A tryptophan, with its broad indole ring, is the most distinctive residue of the site considered here, a helical face of a bacterial protein containing the ClpS adaptor core domain. The same face carries a tyrosine, a methionine, several aliphatic side chains and an adjacent glutamate and aspartate. The binder is a nanobody of 122 residues.

Target sequence: MNAIGIPELLERSAHQTQGAGRHRVVIHNNDTTSYEDVIMILIAATGCDTQEAVIETWEAHTFGQANVHFADVSECEDVALVISSIGVRTEVLPEWND

Starting nanobody sequence: QVQLQESGGGLVQAGGSLRLSCAVSGSDFSSMFVGWYRQAPGKQREFVASISRSGREYYRDSVKGRFTISRDNAKNTVYLQMNSLKPEDTAVYYCNAFSLRLGEPPELDDYWGQGTQVTVSS

The two are predicted to dock like this:
Amino acid sequence: MNAIGIPELLERSAHQTQGAGRHRVVIHNNDTTSYEDVIMILIAATGCDTQEAVIETWEAHTFGQANVHFADVSECEDVALVISSIGVRTEVLPEWND
Amino acid sequence: QVQLQESGGGLVQAGGSLRLSCAVSGSDFSSMFVGWYRQAPGKQREFVASISRSGREYYRDSVKGRFTISRDNAKNTVYLQMNSLKPEDTAVYYCNAFSLRLGEPPELDDYWGQGTQVTVSS
């Protein structure tokens, strides 16, 4: 995984002085948003490359869900907001249970 | 096969505007997913904007409200109107098109132009 999270937010959090526990953004399979649109929103929201977005979209389609981003909770919430704006059900969860 | 040719780059003052064009040859333009990436010296290529076949637009957060992507299927061309340019927008801008072939996971066919330089002076 060679993605840089949300590009603009990475610079603001470079020093990570107020880190919450590490979190993940999960997308869920969606019958109403096209495969193409999911790929494009993942690229826009997370900064991942096209191949990674294709794989994550395929994972959500095939297995019901996919992890698409790992960062602190604030960044994950911002990413999730962007992804959900096109109707993709999206959650922010701890990387592991607290 | 699919060939991409960018034009419209150049030197511009901060606050200025440029319009990039990408002509796509290969007759299947309307079926392609098309967009723009950029690469500044010493950095990885990063997403800028894309437009779906149905016309839905996607932008990296730092360019929203300043850049507008559009496509003209009759001319097989994608455009990037860049307004309110900043020095941090300085980069080589690449046109990108891709298609997917069936597979598990789908196989990516990925096409890139040669790039056009955009330089924003402070």

All structures and binding effects described here are computed predictions, and none has been measured. Residues are numbered sequentially along each chain, without an antibody numbering scheme.

In the starting model, the nanobody's CDR3 loop lies against the target's Tyr35, Thr50, Gln51, Val54 and Trp58. CDR1 and CDR2 meet the target around Glu36, Asp37 and Met40, while the binder's framework residue Phe47 covers the target's Ile43 and Ala44. Each variant carries one or two substitutions in the binder and is compared with the parent, meaning the best design up to that point.

The S52R variant is predicted to bind the target far worse than the parent. The binder's Ser52, in CDR2, sits against the target's Glu36 and Met40, and with arginine there the complex cannot be modelled reliably. A positive charge beside a glutamate looks attractive, but a site occupied by serine may have no room for so long a side chain. The parent is unchanged.

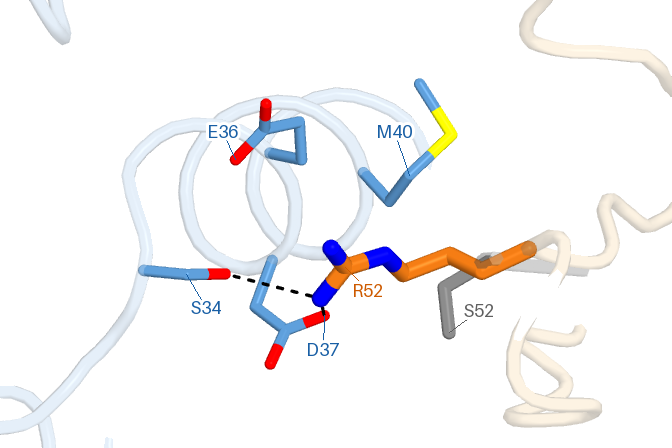
S52R near the target's Ser34, Glu36, Asp37 and Met40, with the old side chain in gray, the new one in orange and target residues in blue. In every panel, a dashed line is a polar contact in that particular model; the text counts only contacts that most of the models share.

Pairing R53I with G103E gives a variant predicted to bind more weakly than the parent. Arg53 in CDR2 holds the target's Glu36 through a salt bridge and a backbone hydrogen bond, whereas the uncharged isoleucine only grazes it. Position 103 in CDR3 makes no lasting target contact as glycine or glutamate. Losing the hold on Glu36 is the likelier cause, although the two substitutions are not separated. Neither is kept.

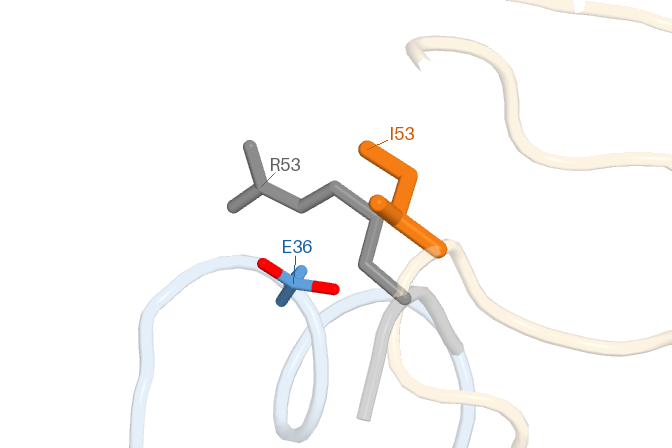
R53I and the target's Glu36.

With S52G and R56Y in place, the binder is expected to underperform the parent. Both positions are in CDR2. Glycine removes the side chain at 52, leaving only faint contact with the target's Glu36 and Met40. At 56, arginine lies against the target's Ile86, while tyrosine rests on Asp37. A gap at 52 or a poorly suited ring at 56 could be responsible, and both substitutions are dropped.

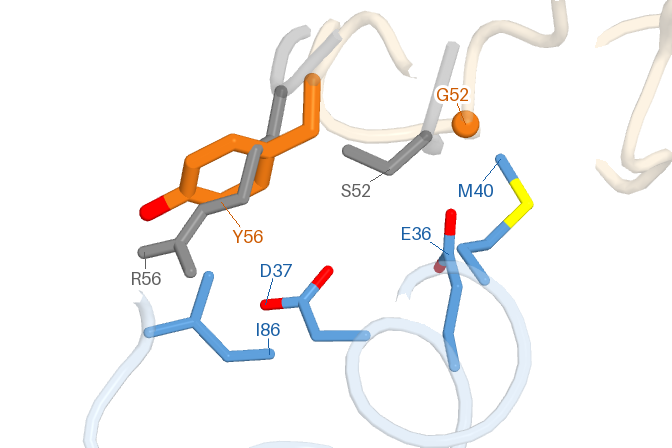
S52G and R56Y with the target's Glu36, Asp37, Met40 and Ile86.

The predicted effect of P105G on binding, judged against the parent, is a large reduction. Pro105 in CDR3 rests on the target's Trp58, and the glycine variant yields no trustworthy placement on the target. Proline offers a nonpolar ring that suits an indole face, and it also restricts the backbone. Glycine gives up both properties, so it probably costs a contact surface and loosens the loop. Pro105 stays.

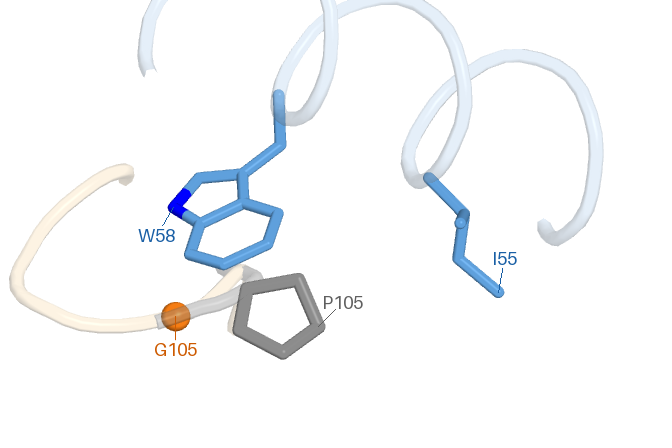
P105G with the target's Ile55 and Trp58.

The binder bearing D110E is predicted to hold the target better than the parent does. Asp110, late in CDR3, has no consistent contact with the target, but Glu110 forms a hydrogen bond to the target's Thr50. The charge is the same, and the extra methylene group apparently lets the carboxylate reach the threonine. This variant becomes the parent.

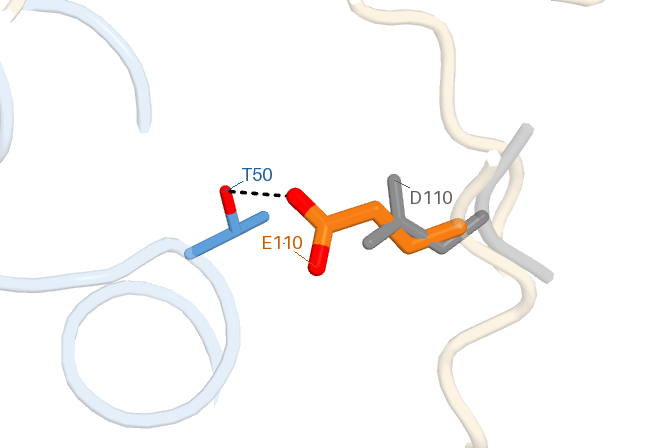
D110E and the target's Thr50.

With F98W, the computed complex stays about as strong as before. In this CDR3 position, phenylalanine and tryptophan both touch the target's Ile39, Met40 and Thr50. Elsewhere, the binder's Phe47 gains contact with the target's Met40, and Pro105 with the target's Ile55. However, the binder's Ser52 loses its contact with the target's Glu36, including a hydrogen bond present in this parent, and Arg53 loses its backbone hydrogen bond to that residue. The gains and losses may roughly cancel, and Phe98 is retained.

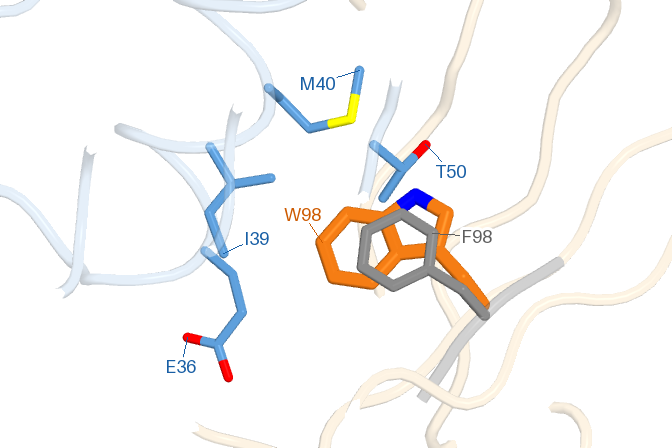
F98W with the target's Glu36, Ile39, Met40 and Thr50.

The variant combining S52T and Y58F binds the target better, according to the prediction. Thr52 still lies against the target's Glu36, though without the serine's hydrogen bond. Also in CDR2, Phe58 gives up the tyrosine's hydrogen bond to the target's Asp37 and rests against that residue, while keeping contact with the target's Met40 and Ile41. Both substitutions make the surface less polar, which may suit this partly hydrophobic patch, since burying a hydroxyl carries a cost that a hydrogen bond does not always repay. Neither can be credited alone, and both pass into the new parent.

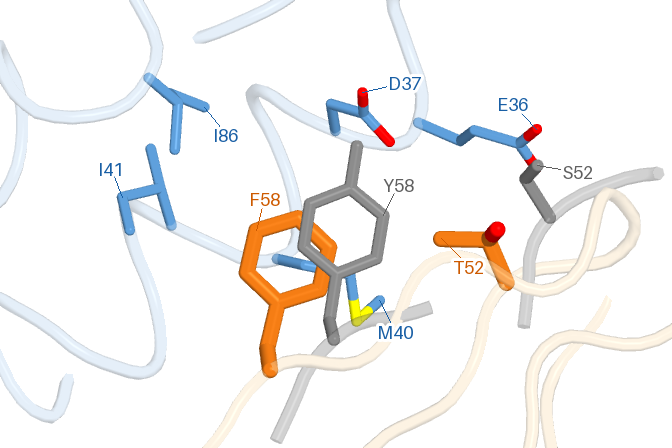
S52T and Y58F with the target's Glu36, Asp37, Met40, Ile41 and Ile86.

Set against this parent, the R56S variant is predicted to bind more tightly. In the parent's model, Arg56 now lies against the target's Asp37 and forms a salt bridge with it. Serine replaces that with a hydrogen bond to the same aspartate. Salt bridges near solvent are often worth little, and holding a flexible arginine still costs entropy, so a short hydroxyl side chain may satisfy Asp37 more cheaply. Ser56 is carried forward.

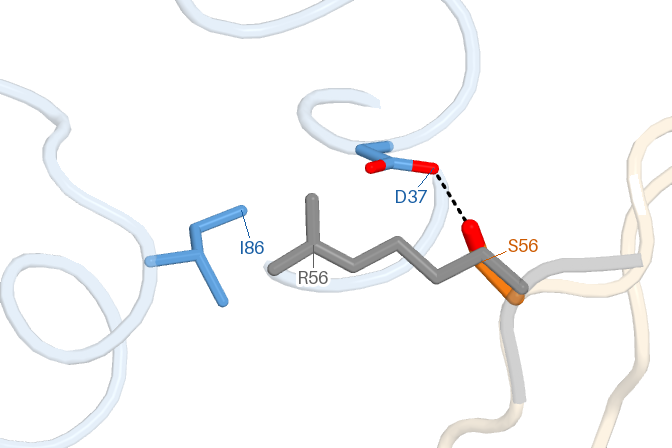
R56S with the target's Asp37 and Ile86.

With L102R in place, the binder is expected to roughly match the parent. Neither leucine nor arginine at this CDR3 position keeps in touch with the target. That probably explains why so large a change in chemistry matters so little, and the parent keeps Leu102.

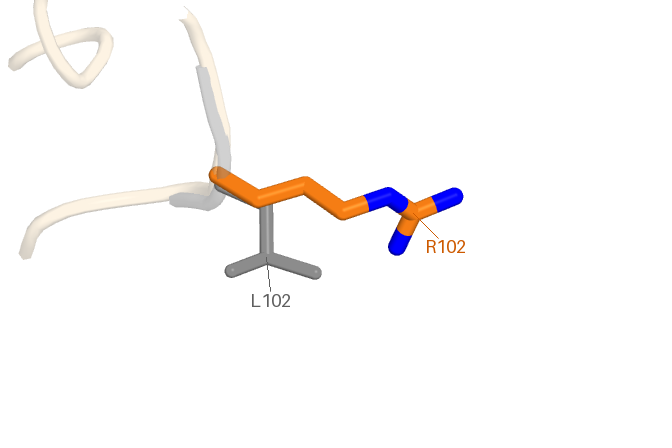
L102R, with no target residue close enough to be drawn.

Made again, now in a parent carrying Thr52, Ser56 and Phe58, F98W has the predicted effect of reducing binding. Phe98 here touches the target's Met40 and Thr50, and tryptophan adds Ile39, but the binder's Glu104 loses contact with the target's Trp58. In both backgrounds the larger ring comes with a loss somewhere else, which suggests that making room for it disturbs other parts of the interface. A substitution that is neutral in one parent need not be neutral in another. Phe98 remains.

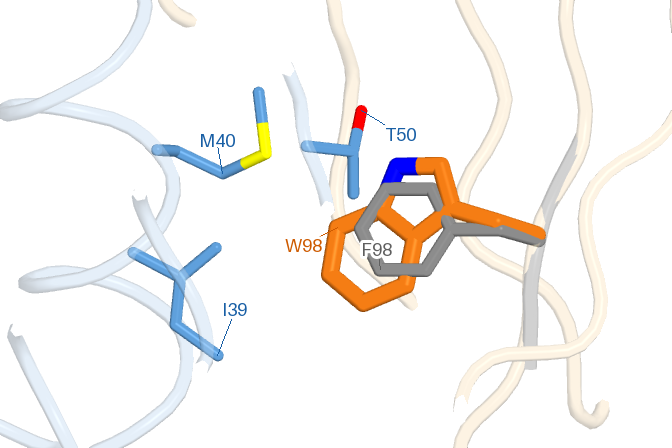
F98W with the target's Ile39, Met40 and Thr50.

The binder bearing F33R is predicted to stick to the target less well than the parent. Phe33 in CDR1 touches the target's Glu36 and Met40. Arginine keeps these contacts and adds a salt bridge to Glu36, and the binder's Leu100 picks up the target's Tyr35. The contacts therefore do not explain the decline, although burying a long, charged side chain beside a methionine may be costly. The substitution is set aside.

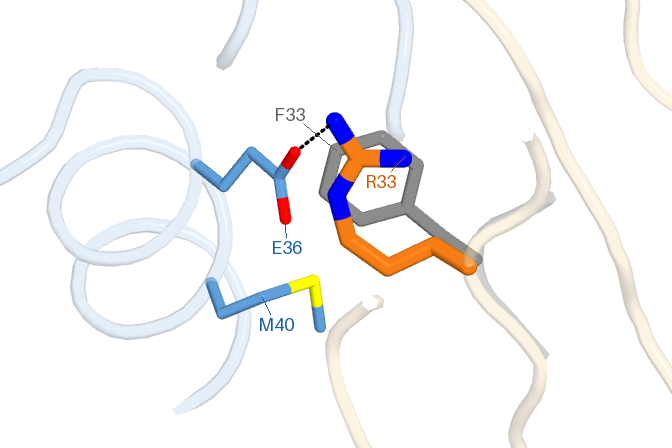
F33R with the target's Glu36 and Met40.

Owing to F33N, the modelled complex strengthens. Asparagine keeps the contact with the target's Glu36 and gives up the one with Met40. Meanwhile the binder's Phe58 reaches the target's Ile86, and Leu100 reaches the target's Tyr35. The latter contact also appears with arginine at 33, so it is unlikely to be the whole explanation. A compact, neutral, polar side chain may suit the neighbouring carboxylate and let the loops settle better than either bulky residue does. This variant is the new parent.

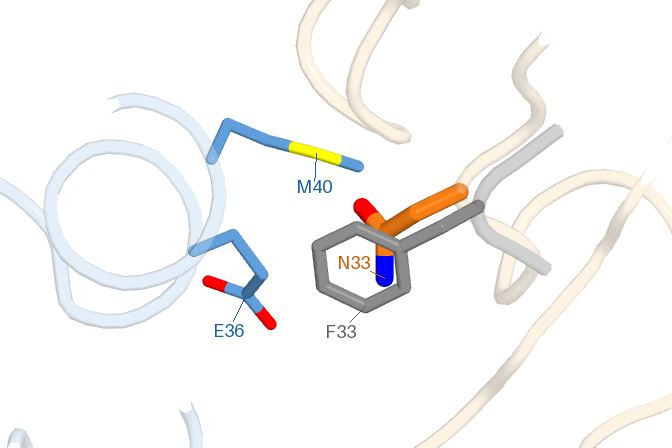
F33N with the target's Glu36 and Met40.

The E104L variant binds the target worse, by prediction. Glu104 in CDR3 lies against the target's Trp58, but leucine hardly reaches it. Adding a hydrophobic residue near a tryptophan helps only if the two actually meet, and this position may be better served by a polar group that is comfortable partly in water. Glu104 is kept.

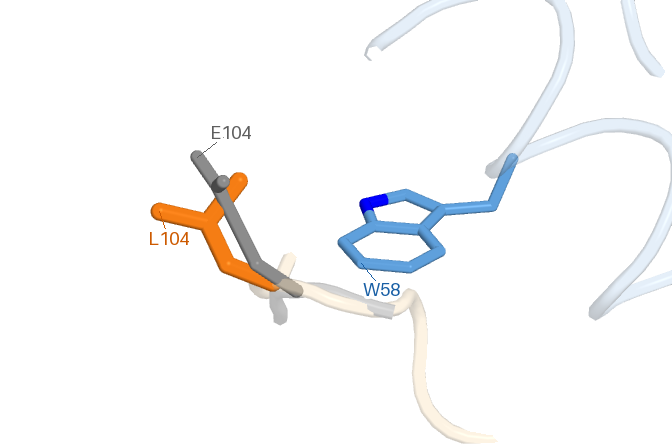
E104L and the target's Trp58.

The variant with P106E and L108D is predicted to bind far more weakly than the parent. In the parent's CDR3, Pro106 nestles against the target's Tyr35, Val54 and Trp58, and Leu108 covers the target's Thr50 and Gln51. Glu106 has no stable target contact, Asp108 only brushes Val54, and the nanobody shifts on the target. Its Leu100 gains the target's Glu36 and Ile39, but Phe58 loses the target's Ile86 and Glu104 loses the target's Trp58. Carboxylates are costly to strip of water and probably cannot replace this nonpolar surface. The share due to each substitution is unknown, and neither is kept.

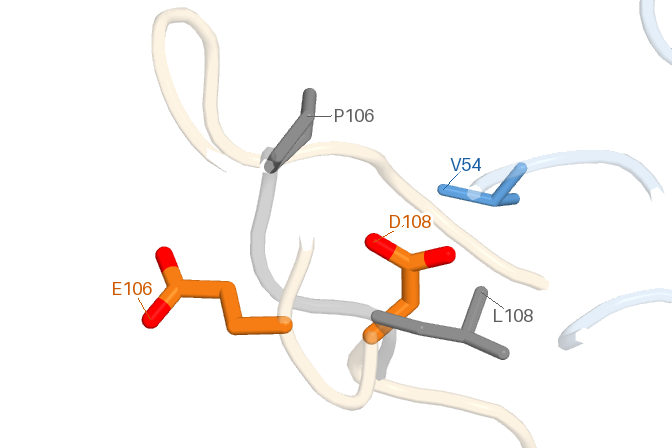
P106E and L108D with the target's Val54, the old binder laid onto the new pose.

With T52E and F98L in place, the binder is expected to fall far short of the parent. Thr52 normally touches the target's Glu36, and Phe98 its Ile39, Met40 and Thr50, but this variant gives no dependable bound structure. Glutamate would bring a long side chain and a like charge next to Glu36, while leucine would fill less of the space left by the aromatic ring. The earlier S52R result makes crowding at 52 plausible, though either substitution could contribute. The parent stands.

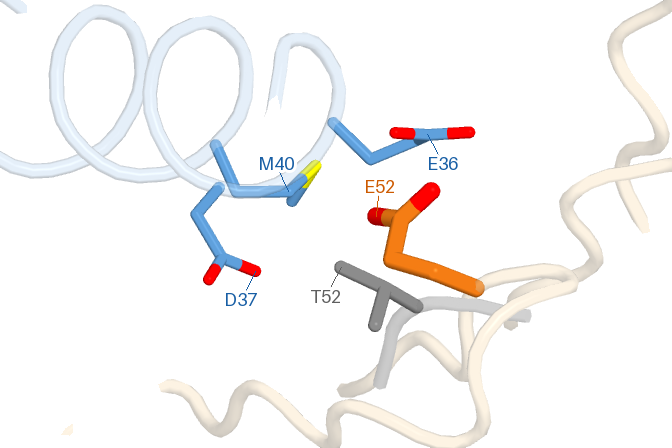
T52E with the target's Glu36, Asp37 and Met40.

The predicted effect of S99R on binding is about neutral. Although position 99 lies between the interface residues Phe98 and Leu100 in CDR3, neither serine nor arginine there makes a persistent target contact. Neighbouring side chains often point in different directions, and this one probably faces away from the target. Ser99 stays.

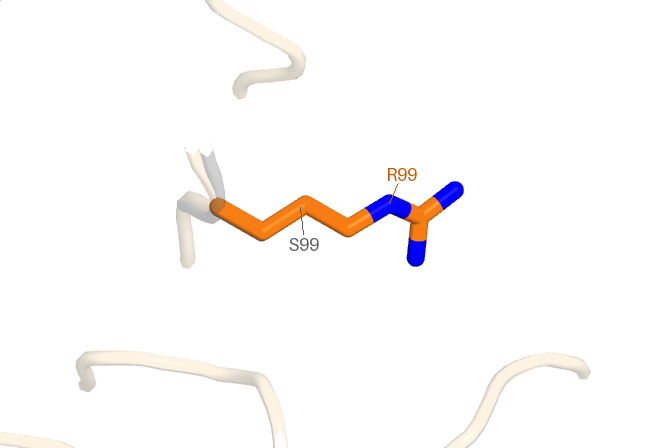
S99R, with no target residue near enough to be drawn.

The binder bearing E104D is predicted to hold the target about as well as the parent. Aspartate keeps the contact with the target's Trp58 and adds a hydrogen bond to it, while the binder's Pro106 loses touch with the target's Val54. These changes may offset each other. Both acidic residues thus serve here where leucine does less well, and the parent keeps Glu104.

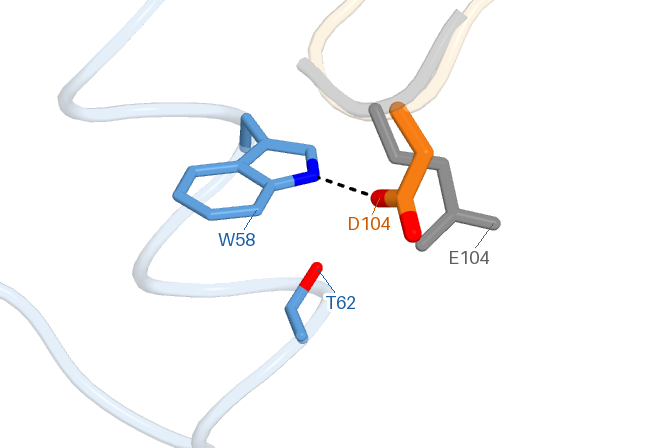
E104D with the target's Trp58 and Thr62.

The best design overall carries F33N, S52T, R56S, Y58F and D110E. It is predicted to bind far better than the starting nanobody, and its interface is modelled with confidence.

Final nanobody sequence: QVQLQESGGGLVQAGGSLRLSCAVSGSDFSSMNVGWYRQAPGKQREFVASITRSGSEFYRDSVKGRFTISRDNAKNTVYLQMNSLKPEDTAVYYCNAFSLRLGEPPELDEYWGQGTQVTVSS

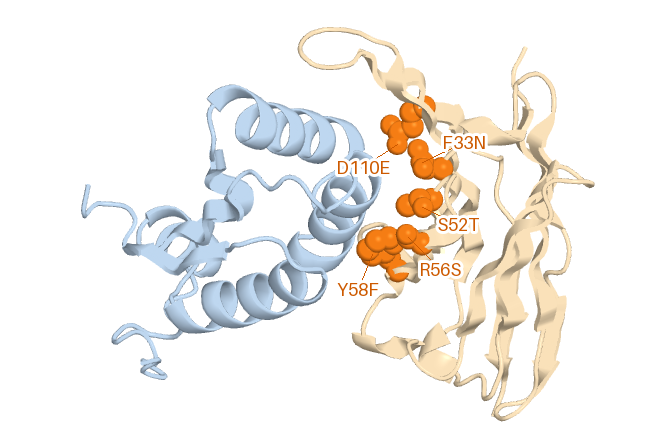
The whole final complex, with the target in pale blue, the binder in pale orange and the side chains that differ from the start as orange spheres.

Around the target's Tyr35, Val54 and Trp58, the predictions favor a firm, nonpolar CDR3 surface built from Leu100, Pro105 and Pro106, with an acidic residue at 104 beside the tryptophan. The binder's Leu108 covers the target's Thr50 and Gln51, and glutamate at 110 is preferred to aspartate, apparently for its reach to Thr50. Phenylalanines cover the other hydrophobic patches: Phe98 on the target's Ile39 and Met40, Phe58 on its Met40, Ile41 and Ile86, and Phe47, which is never varied, on its Ile43 and Ala44.

At the target's Glu36 and Asp37, the predictions favor keeping the salt bridge from the binder's Arg53 and otherwise using compact, neutral, polar side chains, namely Asn33, Thr52 and Ser56. These acids do not reward every positive charge, since arginine fares worse than the smaller residues at binder positions 33, 52 and 56. The predictions also argue against long side chains at 52, tryptophan at 98, leucine at 104, glycine at 105 and a pair of acids at 106 and 108, while arginine at 99 or 102, out of contact with the target, makes little difference.